The starting design is a 78-residue helical minibinder that lays its third and fifth helices against holo-[acyl-carrier-protein] synthase from Gammaproteobacteria.

Target: MKSSFEGFFVFGRHMILGIGSDMVEVARIAALQQKHPTFAQRILCEQEYAQWQSRKACVAFLAKRWAAKEAVFKALGTGLRDGMRFQQVCIENDALGKPEVCLHGAAAQRAAQMGIRVIHLSLSDERNFALAFAVAEGDLTGTV

Starting binder: MSARDLALEFRENNGASSEAQELLEYLLDNDSDSDDPDEVESAAQKFIDENPSIASKISSLEIFEAIYEYLDVREEER

In silico complex, binder last:
């Protein structure tokens, strides 16, 4: 029985399961993309690449996406290893423009193993840097 | 030029870390046989997975810089 609206939520233990942050010089990203035009395609998911192109290939956008995906990997407690690829982390915006993290492949598998249900993301840039913070939230799997 | 010479040159010219130098040397020595960036990235991940001391120090950006230097070398050889 569920009483009206109050529903007795028997919460599992909702917890922060990981956090990560990253700061990157926009100029480092710019230099790599300028020398190697395929770099952005290796970093951005298909939808993000189209977005980037529609913004005249703005390097600040690319740097923020780099920082965001690095922050997500740190929240997963890994890096570019064990099959992790930048394109497995896709950042999309909801109807209100809020960034949402969607995971695929090895990144999704790692998140599932950790019990992560959502990764919150905050992006910022200041002068010549892009910053990102990621907070992974979910339930502990099995025992504590 | 040997893989070691090319990797050292990369380090000296770009201020790369010794970990990035080791990764590039590995890619050149192990002749991943591909100019496909996906296959080269997989080879780089194998090296990182097999070398935890390097994995703990090398940044993702350094990994990509080494991968692209490898691809540049292979393109020049063609």
């Amino acid at each position: 029985m569920k009483s009206s609206f109050e529903g007795f939520f028997v919460f599992g233990r909702h917890m922060i399961l990981g956090i990560g942050s990253d700061m990157v010089e926009v100029a480092r990203i710019a230099a790599l993309q300028q020398k190697h035009p395929t770099f952005a395609q290796r970093i951005l998911c298909e939808q993000e690449y189209a977005q980037w192109q529609s913004r005249k290939a703005c390097v600040a956008f690319l740097a923020k996406r780099w920082a965001a995906k690095e922050a997500v990997f740190k929240a997963l407690g890994t890096g570019l290893r064990d099959g992790m690829r930048f394109q497995q982390v896709c950042i999309e915006n909801d109807a209100l423009g809020k960034p949402e993290v969607c995971l695929h492949g090895a990144a999704a598998q790692r998140a599932a193993q950790m019990g992560i249900r959502v990764i919150h993301l905050s992006l910022s840039d200041e002068r010549n840097f892009a910053l990102a913070f990621a907070v992974a939230e979910g339930d502990l799997t099995g025992t504590v | 030029m040997s893989a070691r010479d090319l990797a050292l040159e990369f380090r000296e010219n770009n201020g790369a870390s010794s970990e990035a130098q080791e990764l590039l040397e590995y890619l050149l020595d192990n002749d991943s046989d591909s100019d496909d960036p996906d296959e080269v990235e997989s080879a780089a991940q194998k090296f990182i997975d097999e070398n935890p001391s390097i994995a703990s120090k090398i940044s993702s950006l350094e990994i990509f810089e080494a991968i692209y230097e490898y691809l540049d070398v292979r393109e020049e050889e063609r």

All structures and effects on binding here are computed predictions, not laboratory measurements. Binder helix 3 presents acidic side chains to target Arg42 and Arg85 and follows the target loop from Leu80 to Arg85. Helix 5 sets Phe64 into a hydrophobic patch and forms salt bridges with target Arg28 and Lys35.

The first mutant combines Asp49Ser, Phe64Asp and Tyr68Phe. Asp49 pairs with target Arg81, Phe64 sits among target Phe39, Ile43, Trp66, Leu80 and Phe86, and Tyr68 hydrogen-bonds to target Thr38 and the Phe39 backbone. Predicted binding is reduced. Ser49 disengages, Phe68 loses the hydrogen bonds, and Asp64 trades most of the patch for salt bridges to target Arg42 and Arg81, probably a poor exchange.

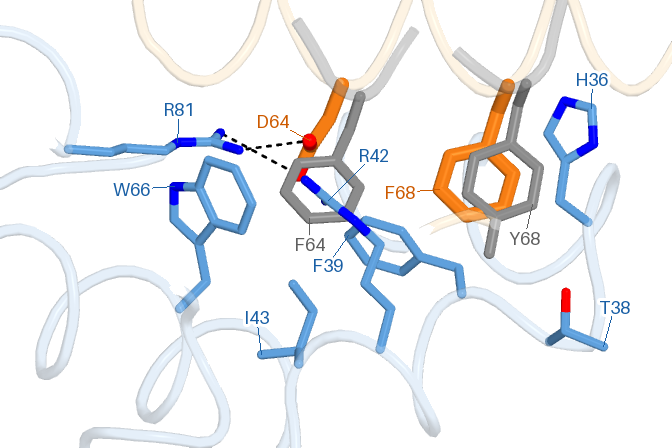
Phe64Asp and Tyr68Phe near target Phe39, Arg42 and Trp66, with old side chains gray, new ones orange and target residues blue. Dashes in these pictures mark polar contacts in a single prediction; only those that persist from model to model count as bonds in the text.

Tyr68Gln alone replaces the ring that rests against target His36 and Phe39. This mutant ranks lower than the start. Glutamine still reaches target His36 and bonds to Thr38, but neither touches Phe39 nor bonds to its backbone, which suggests that Phe39 is an important partner.

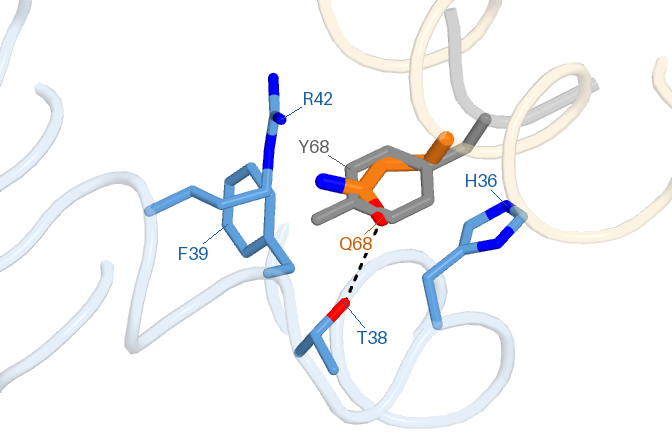
Tyr68Gln beside target His36, Thr38 and Phe39.

Next come Ser34Thr, Ser60Asn and Leu61Met. Ser34 lies in a loop with no lasting target contact, Ser60 bonds to target Glu70 amid Trp66, Leu80 and Phe86, and Leu61 leans on target Arg28 and Trp66. Predicted binding is improved, and all three changes are carried forward. Thr34 stays free and Met61 keeps the same partners, while Asn60 adds a hydrogen bond to the target Leu80 backbone. That bond may contribute, though its effect is not isolated.

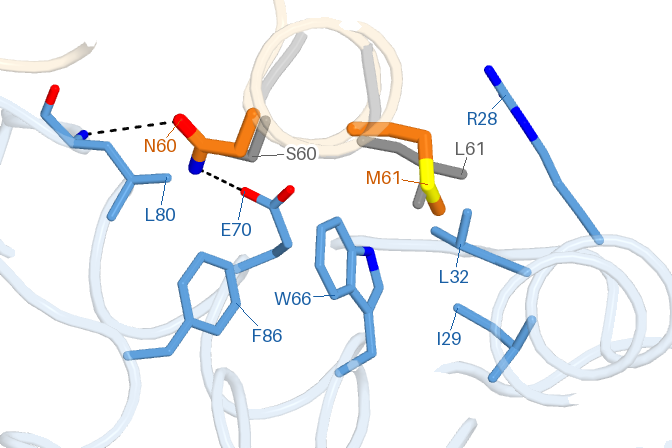
Ser60Asn and Leu61Met with target Arg28, Trp66, Glu70 and Leu80.

Pro37Glu, Glu41Leu and Ile63Leu alter a proline grazing target Thr38 and Arg42, a glutamate bridging target Arg42 and Arg85, and an isoleucine against target Leu80. The mutant ranks lower than the best design so far. Glu37 engages target Thr38 and Arg42, but Leu41 cannot form salt bridges and Leu63 leaves the interface. Those losses plausibly outweigh the gain.

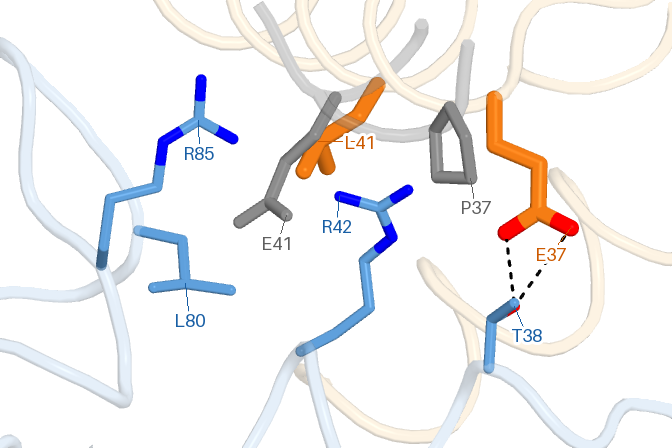
Glu41Leu and Pro37Glu near target Thr38, Arg42 and Arg85.

Asn60Lys, Phe64Ile and Tyr68Phe change the helix 5 residues facing target Glu70, the hydrophobic patch and Thr38, respectively. By the model, this design is far less likely to bind. Lys60 pairs with target Glu70 but drops the backbone bond, Ile64 reaches only target Phe39 and Trp66, and Phe68 makes no hydrogen bonds. A new salt bridge apparently cannot offset the combined losses.

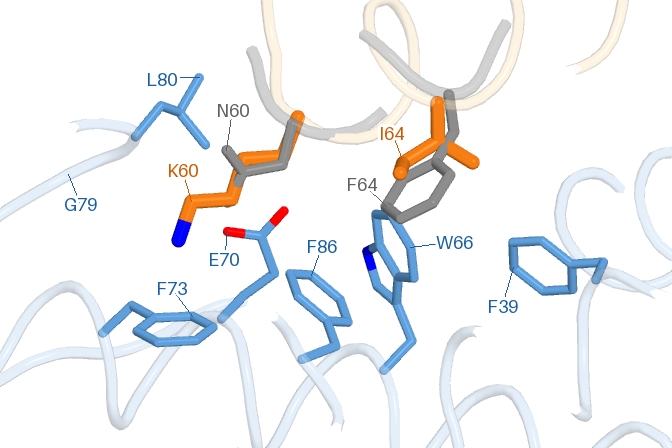
Asn60Lys and Phe64Ile among target Phe39, Trp66, Glu70 and Leu80.

Asp38Ser and Tyr68His replace an acid paired with target Arg42 and the tyrosine bonded to target Thr38 and Phe39. Predicted binding is reduced. Ser38 only brushes the nearby arginines, and His68 lies against target His36 and Phe39 without tyrosine's hydrogen bonds. Either loss could be responsible.

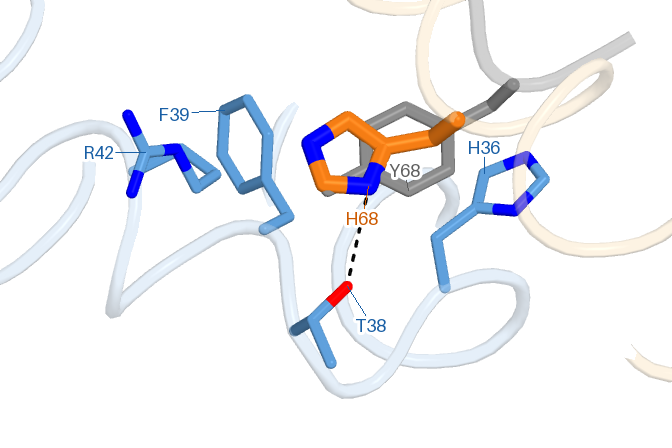
Tyr68His beside target His36, Thr38 and Phe39.

Asn60Asp puts a charge on the residue that bonds to target Glu70 and the Leu80 backbone. Predicted binding is essentially unchanged, and Asn60 stays. Aspartate loses the bond to target Glu70 and sits near its like charge, yet keeps the packing and the backbone bond. I infer that fit and backbone contact matter more here than pairing with the glutamate.

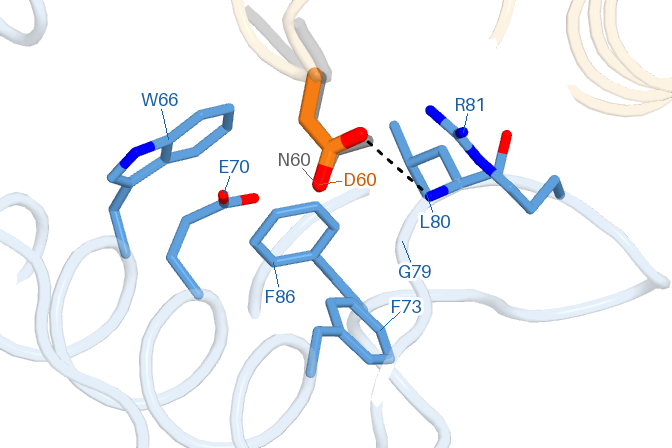
Asn60Asp with target Trp66, Glu70, Gly79 and Leu80.

In Ser42Asp with Leu61 restored by Met61Leu, the outgoing serine bonds to target Arg85 and the methionine touches target Arg28 and Trp66. The pair ranks lower. Asp42 makes a salt bridge to target Arg85, and Leu61 keeps methionine's partners while adding target Ile29. Some contacts fade elsewhere, but the local picture does not explain the result.

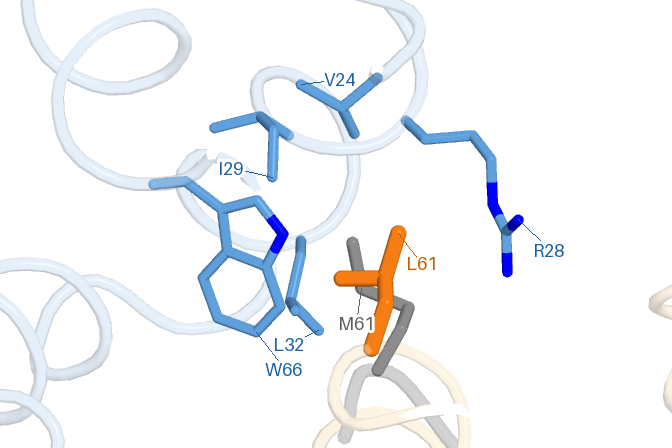
Met61Leu near target Arg28, Ile29 and Trp66.

Asp38Glu lengthens the helix 3 acid that pairs with target Arg42. The design is more likely to bind, by the model, and becomes the best design so far. Glu38 keeps the salt bridge and now also lies along the arginine, while binder Pro37 settles against target Thr38 and Arg42. The extra methylene seems to allow a closer fit at the same charge.

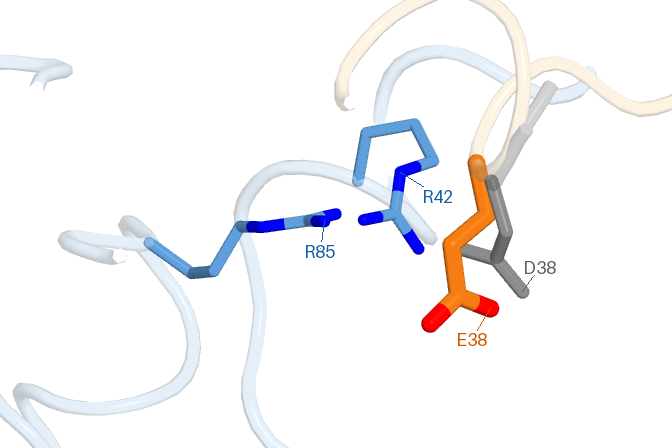
Asp38Glu with target Arg42 and Arg85.

Gln45Lys changes the helix 3 residue that nestles against the target loop and hydrogen-bonds to the backbone of Gly83 and Met84. Predicted binding is sharply reduced. Lys45 loses those contacts and brings positive charge near target Arg85, whose salt bridge with binder Glu41 also disappears. An amide can both donate and accept hydrogen bonds, which probably suits this exposed backbone much better than a cation does.

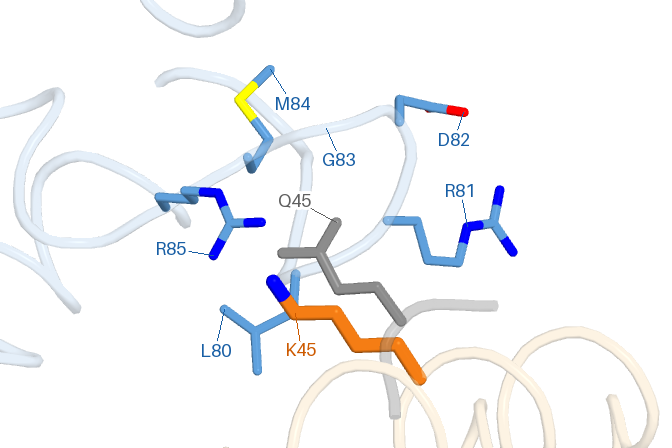
Gln45Lys against the target loop from Leu80 to Arg85.

Asp49Lys, Met61Asn and Tyr68Leu come together. Asp49 bonds to the target Asp82 backbone, Met61 rests on target Arg28 and Trp66, and Tyr68 bonds to target Thr38 and Phe39. The mutant ranks far lower. Asn61 finds a hydrogen bond to target Arg28, but Lys49 has no stable partner, Leu68 offers only packing, and binder Glu38 parts from target Arg42. The cost is probably spread over both helices.

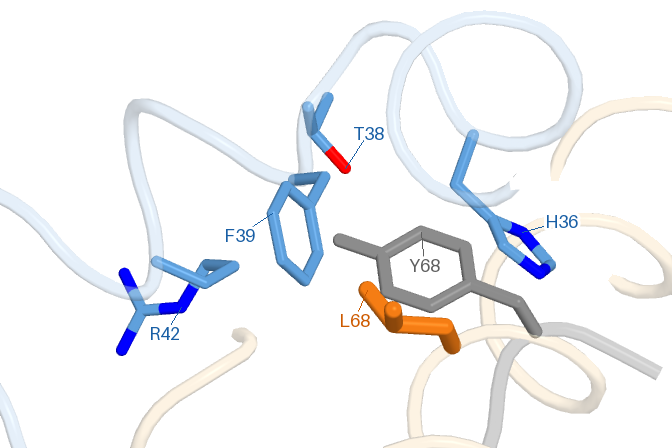
Tyr68Leu beside target His36, Thr38 and Phe39.

Asn60Gln and Glu65Leu extend the amide lodged by target Trp66, Glu70 and Leu80 and replace the acid paired with target Arg28. The model makes this design less likely to bind. Gln60 retains the hydrogen bonds but leaves target Trp66, and Leu65 merely skims target Arg28 and Leu32. The missing salt bridge is a reasonable suspect, although the longer amide may also fit less well.

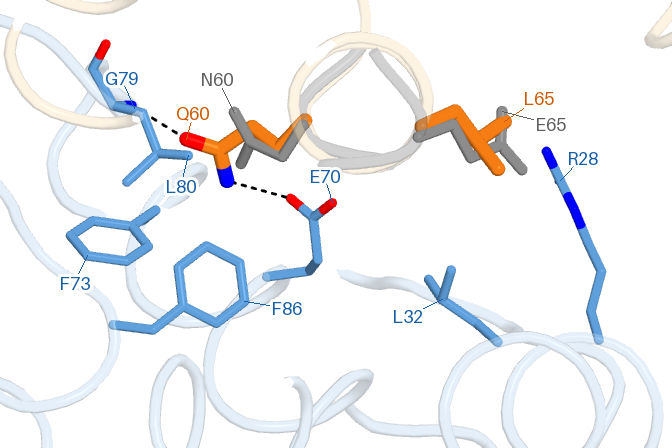
Asn60Gln and Glu65Leu with target Arg28, Leu32, Glu70 and Leu80.

Asn60Leu, Met61Val and Tyr68Met involve the residues bonded to the target Leu80 and Phe39 backbones, plus the methionine against target Arg28 and Trp66. Predicted binding is greatly reduced. All three new side chains still touch the old partners, but the hydrogen bonds at binder positions 60 and 68 are gone, as is the Glu38 salt bridge. Hydrophobic contact alone appears insufficient.

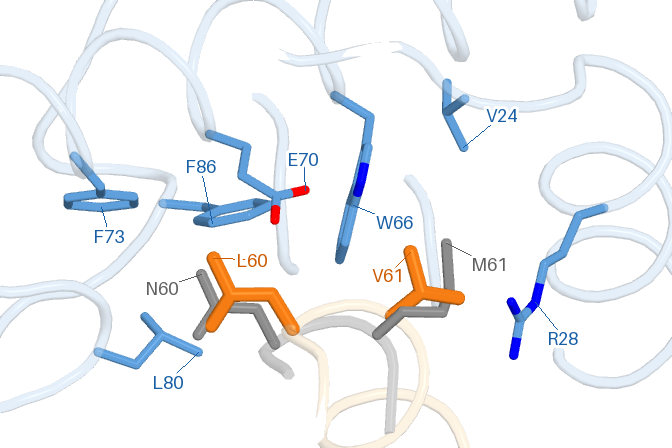
Asn60Leu and Met61Val near target Arg28, Trp66, Glu70 and Leu80.

Glu41Asp, Glu65Gln and Asp72Leu alter three acids, the first paired with target Arg42 and Arg85, the second with Arg28 and the third with Lys35. This combination ranks much lower. Asp41 holds only target Arg42, while Gln65 and Leu72 form no salt bridges. The target's basic residues seem to need acidic partners, though the individual costs cannot be separated.

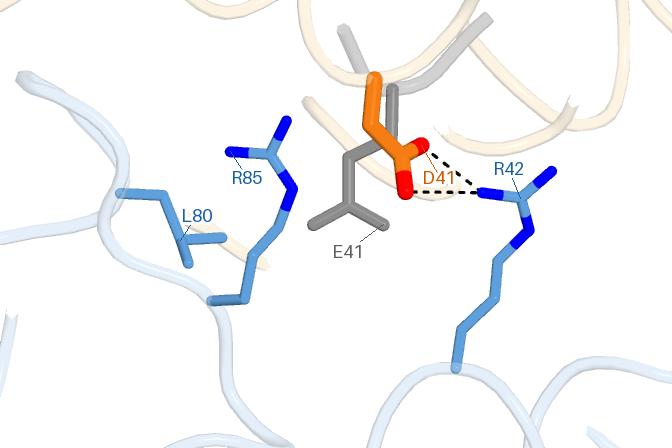
Glu41Asp with target Arg42, Leu80 and Arg85.

Ile58Val and Glu65Asp shorten a loop residue with no persistent target contact and the acid facing target Arg28. Predicted binding is improved, and both changes are kept. Val58 remains off the interface and Asp65 preserves the salt bridge, so the contacts offer no explanation for the gain.

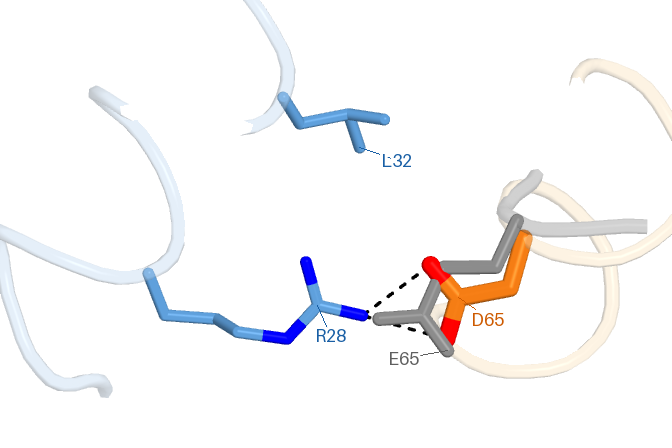
Glu65Asp beside target Arg28 and Leu32.

Glu38Asp, Asn60Ser and Asp65Glu restore the starting residues at positions that engage target Arg42, the Leu80 backbone and Arg28, respectively. The mutant ranks lower than the best design so far. Both acids still form salt bridges, but Asp38 and binder Pro37 no longer lie snugly against target Arg42, and Ser60 lacks the backbone bond. This agrees with the earlier gains without apportioning them.

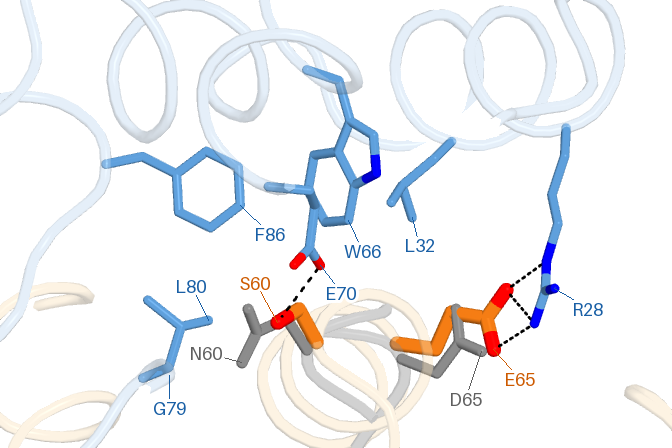
Asn60Ser and Asp65Glu with target Arg28, Trp66, Glu70 and Leu80.

Pro37His, Ser42Tyr and Tyr68Lys replace the proline against target Thr38 and Arg42, the serine bonded to target Arg85, and the tyrosine on target His36 and Phe39. The design is far less likely to bind, by the model. It cannot be placed reliably on the target, so no new contacts can be read. Added bulk on helix 3 and a lysine near a basic surface are possible causes.

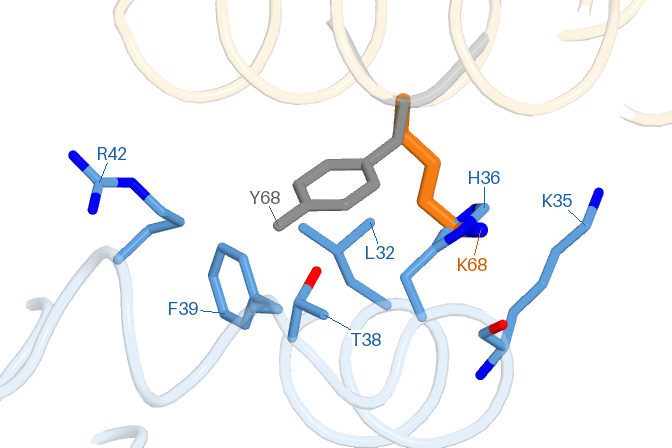
Tyr68Lys, with the mutant laid onto the earlier design's pose, near target Lys35, His36, Phe39 and Arg42.

The best design overall carries Ser34Thr, Asp38Glu, Ile58Val, Ser60Asn, Leu61Met and Glu65Asp. It ranks far higher than the start, and its interface is predicted with confidence.

Final binder: MSARDLALEFRENNGASSEAQELLEYLLDNDSDTDDPEEVESAAQKFIDENPSIASKVSNMEIFDAIYEYLDVREEER

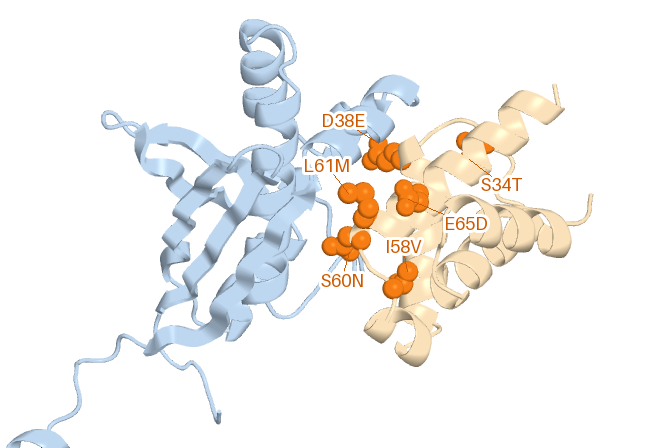
The final complex, with the target pale blue, the binder pale orange and side chains that differ from the start as orange spheres.

The predictions favor a binder with an aromatic center, hydrogen bonds to the target's backbone, and acids around the edge. On helix 5, that means phenylalanine at 64 to span the patch around target Trp66, although its replacements are only seen alongside other changes, and tyrosine at 68 to combine packing with hydrogen bonds at target Thr38 and Phe39. Binder position 60 suits asparagine or aspartate, compact polar residues that reach the target Leu80 backbone, with methionine beside it at 61. On helix 3, glutamine at 45 holds the backbone of target Gly83 and Met84.

At the edge, the favored arrangement has glutamates at binder positions 38 and 41 for target Arg42 and Arg85, and aspartates at 65 and 72 for target Arg28 and Lys35. The predictions argue against lysine at 45, against giving up either aromatic residue, and against exchanging the acids or hydrogen-bonding groups for plain hydrocarbon. A new salt bridge is no guarantee either, since several mutants gain one and still rank lower.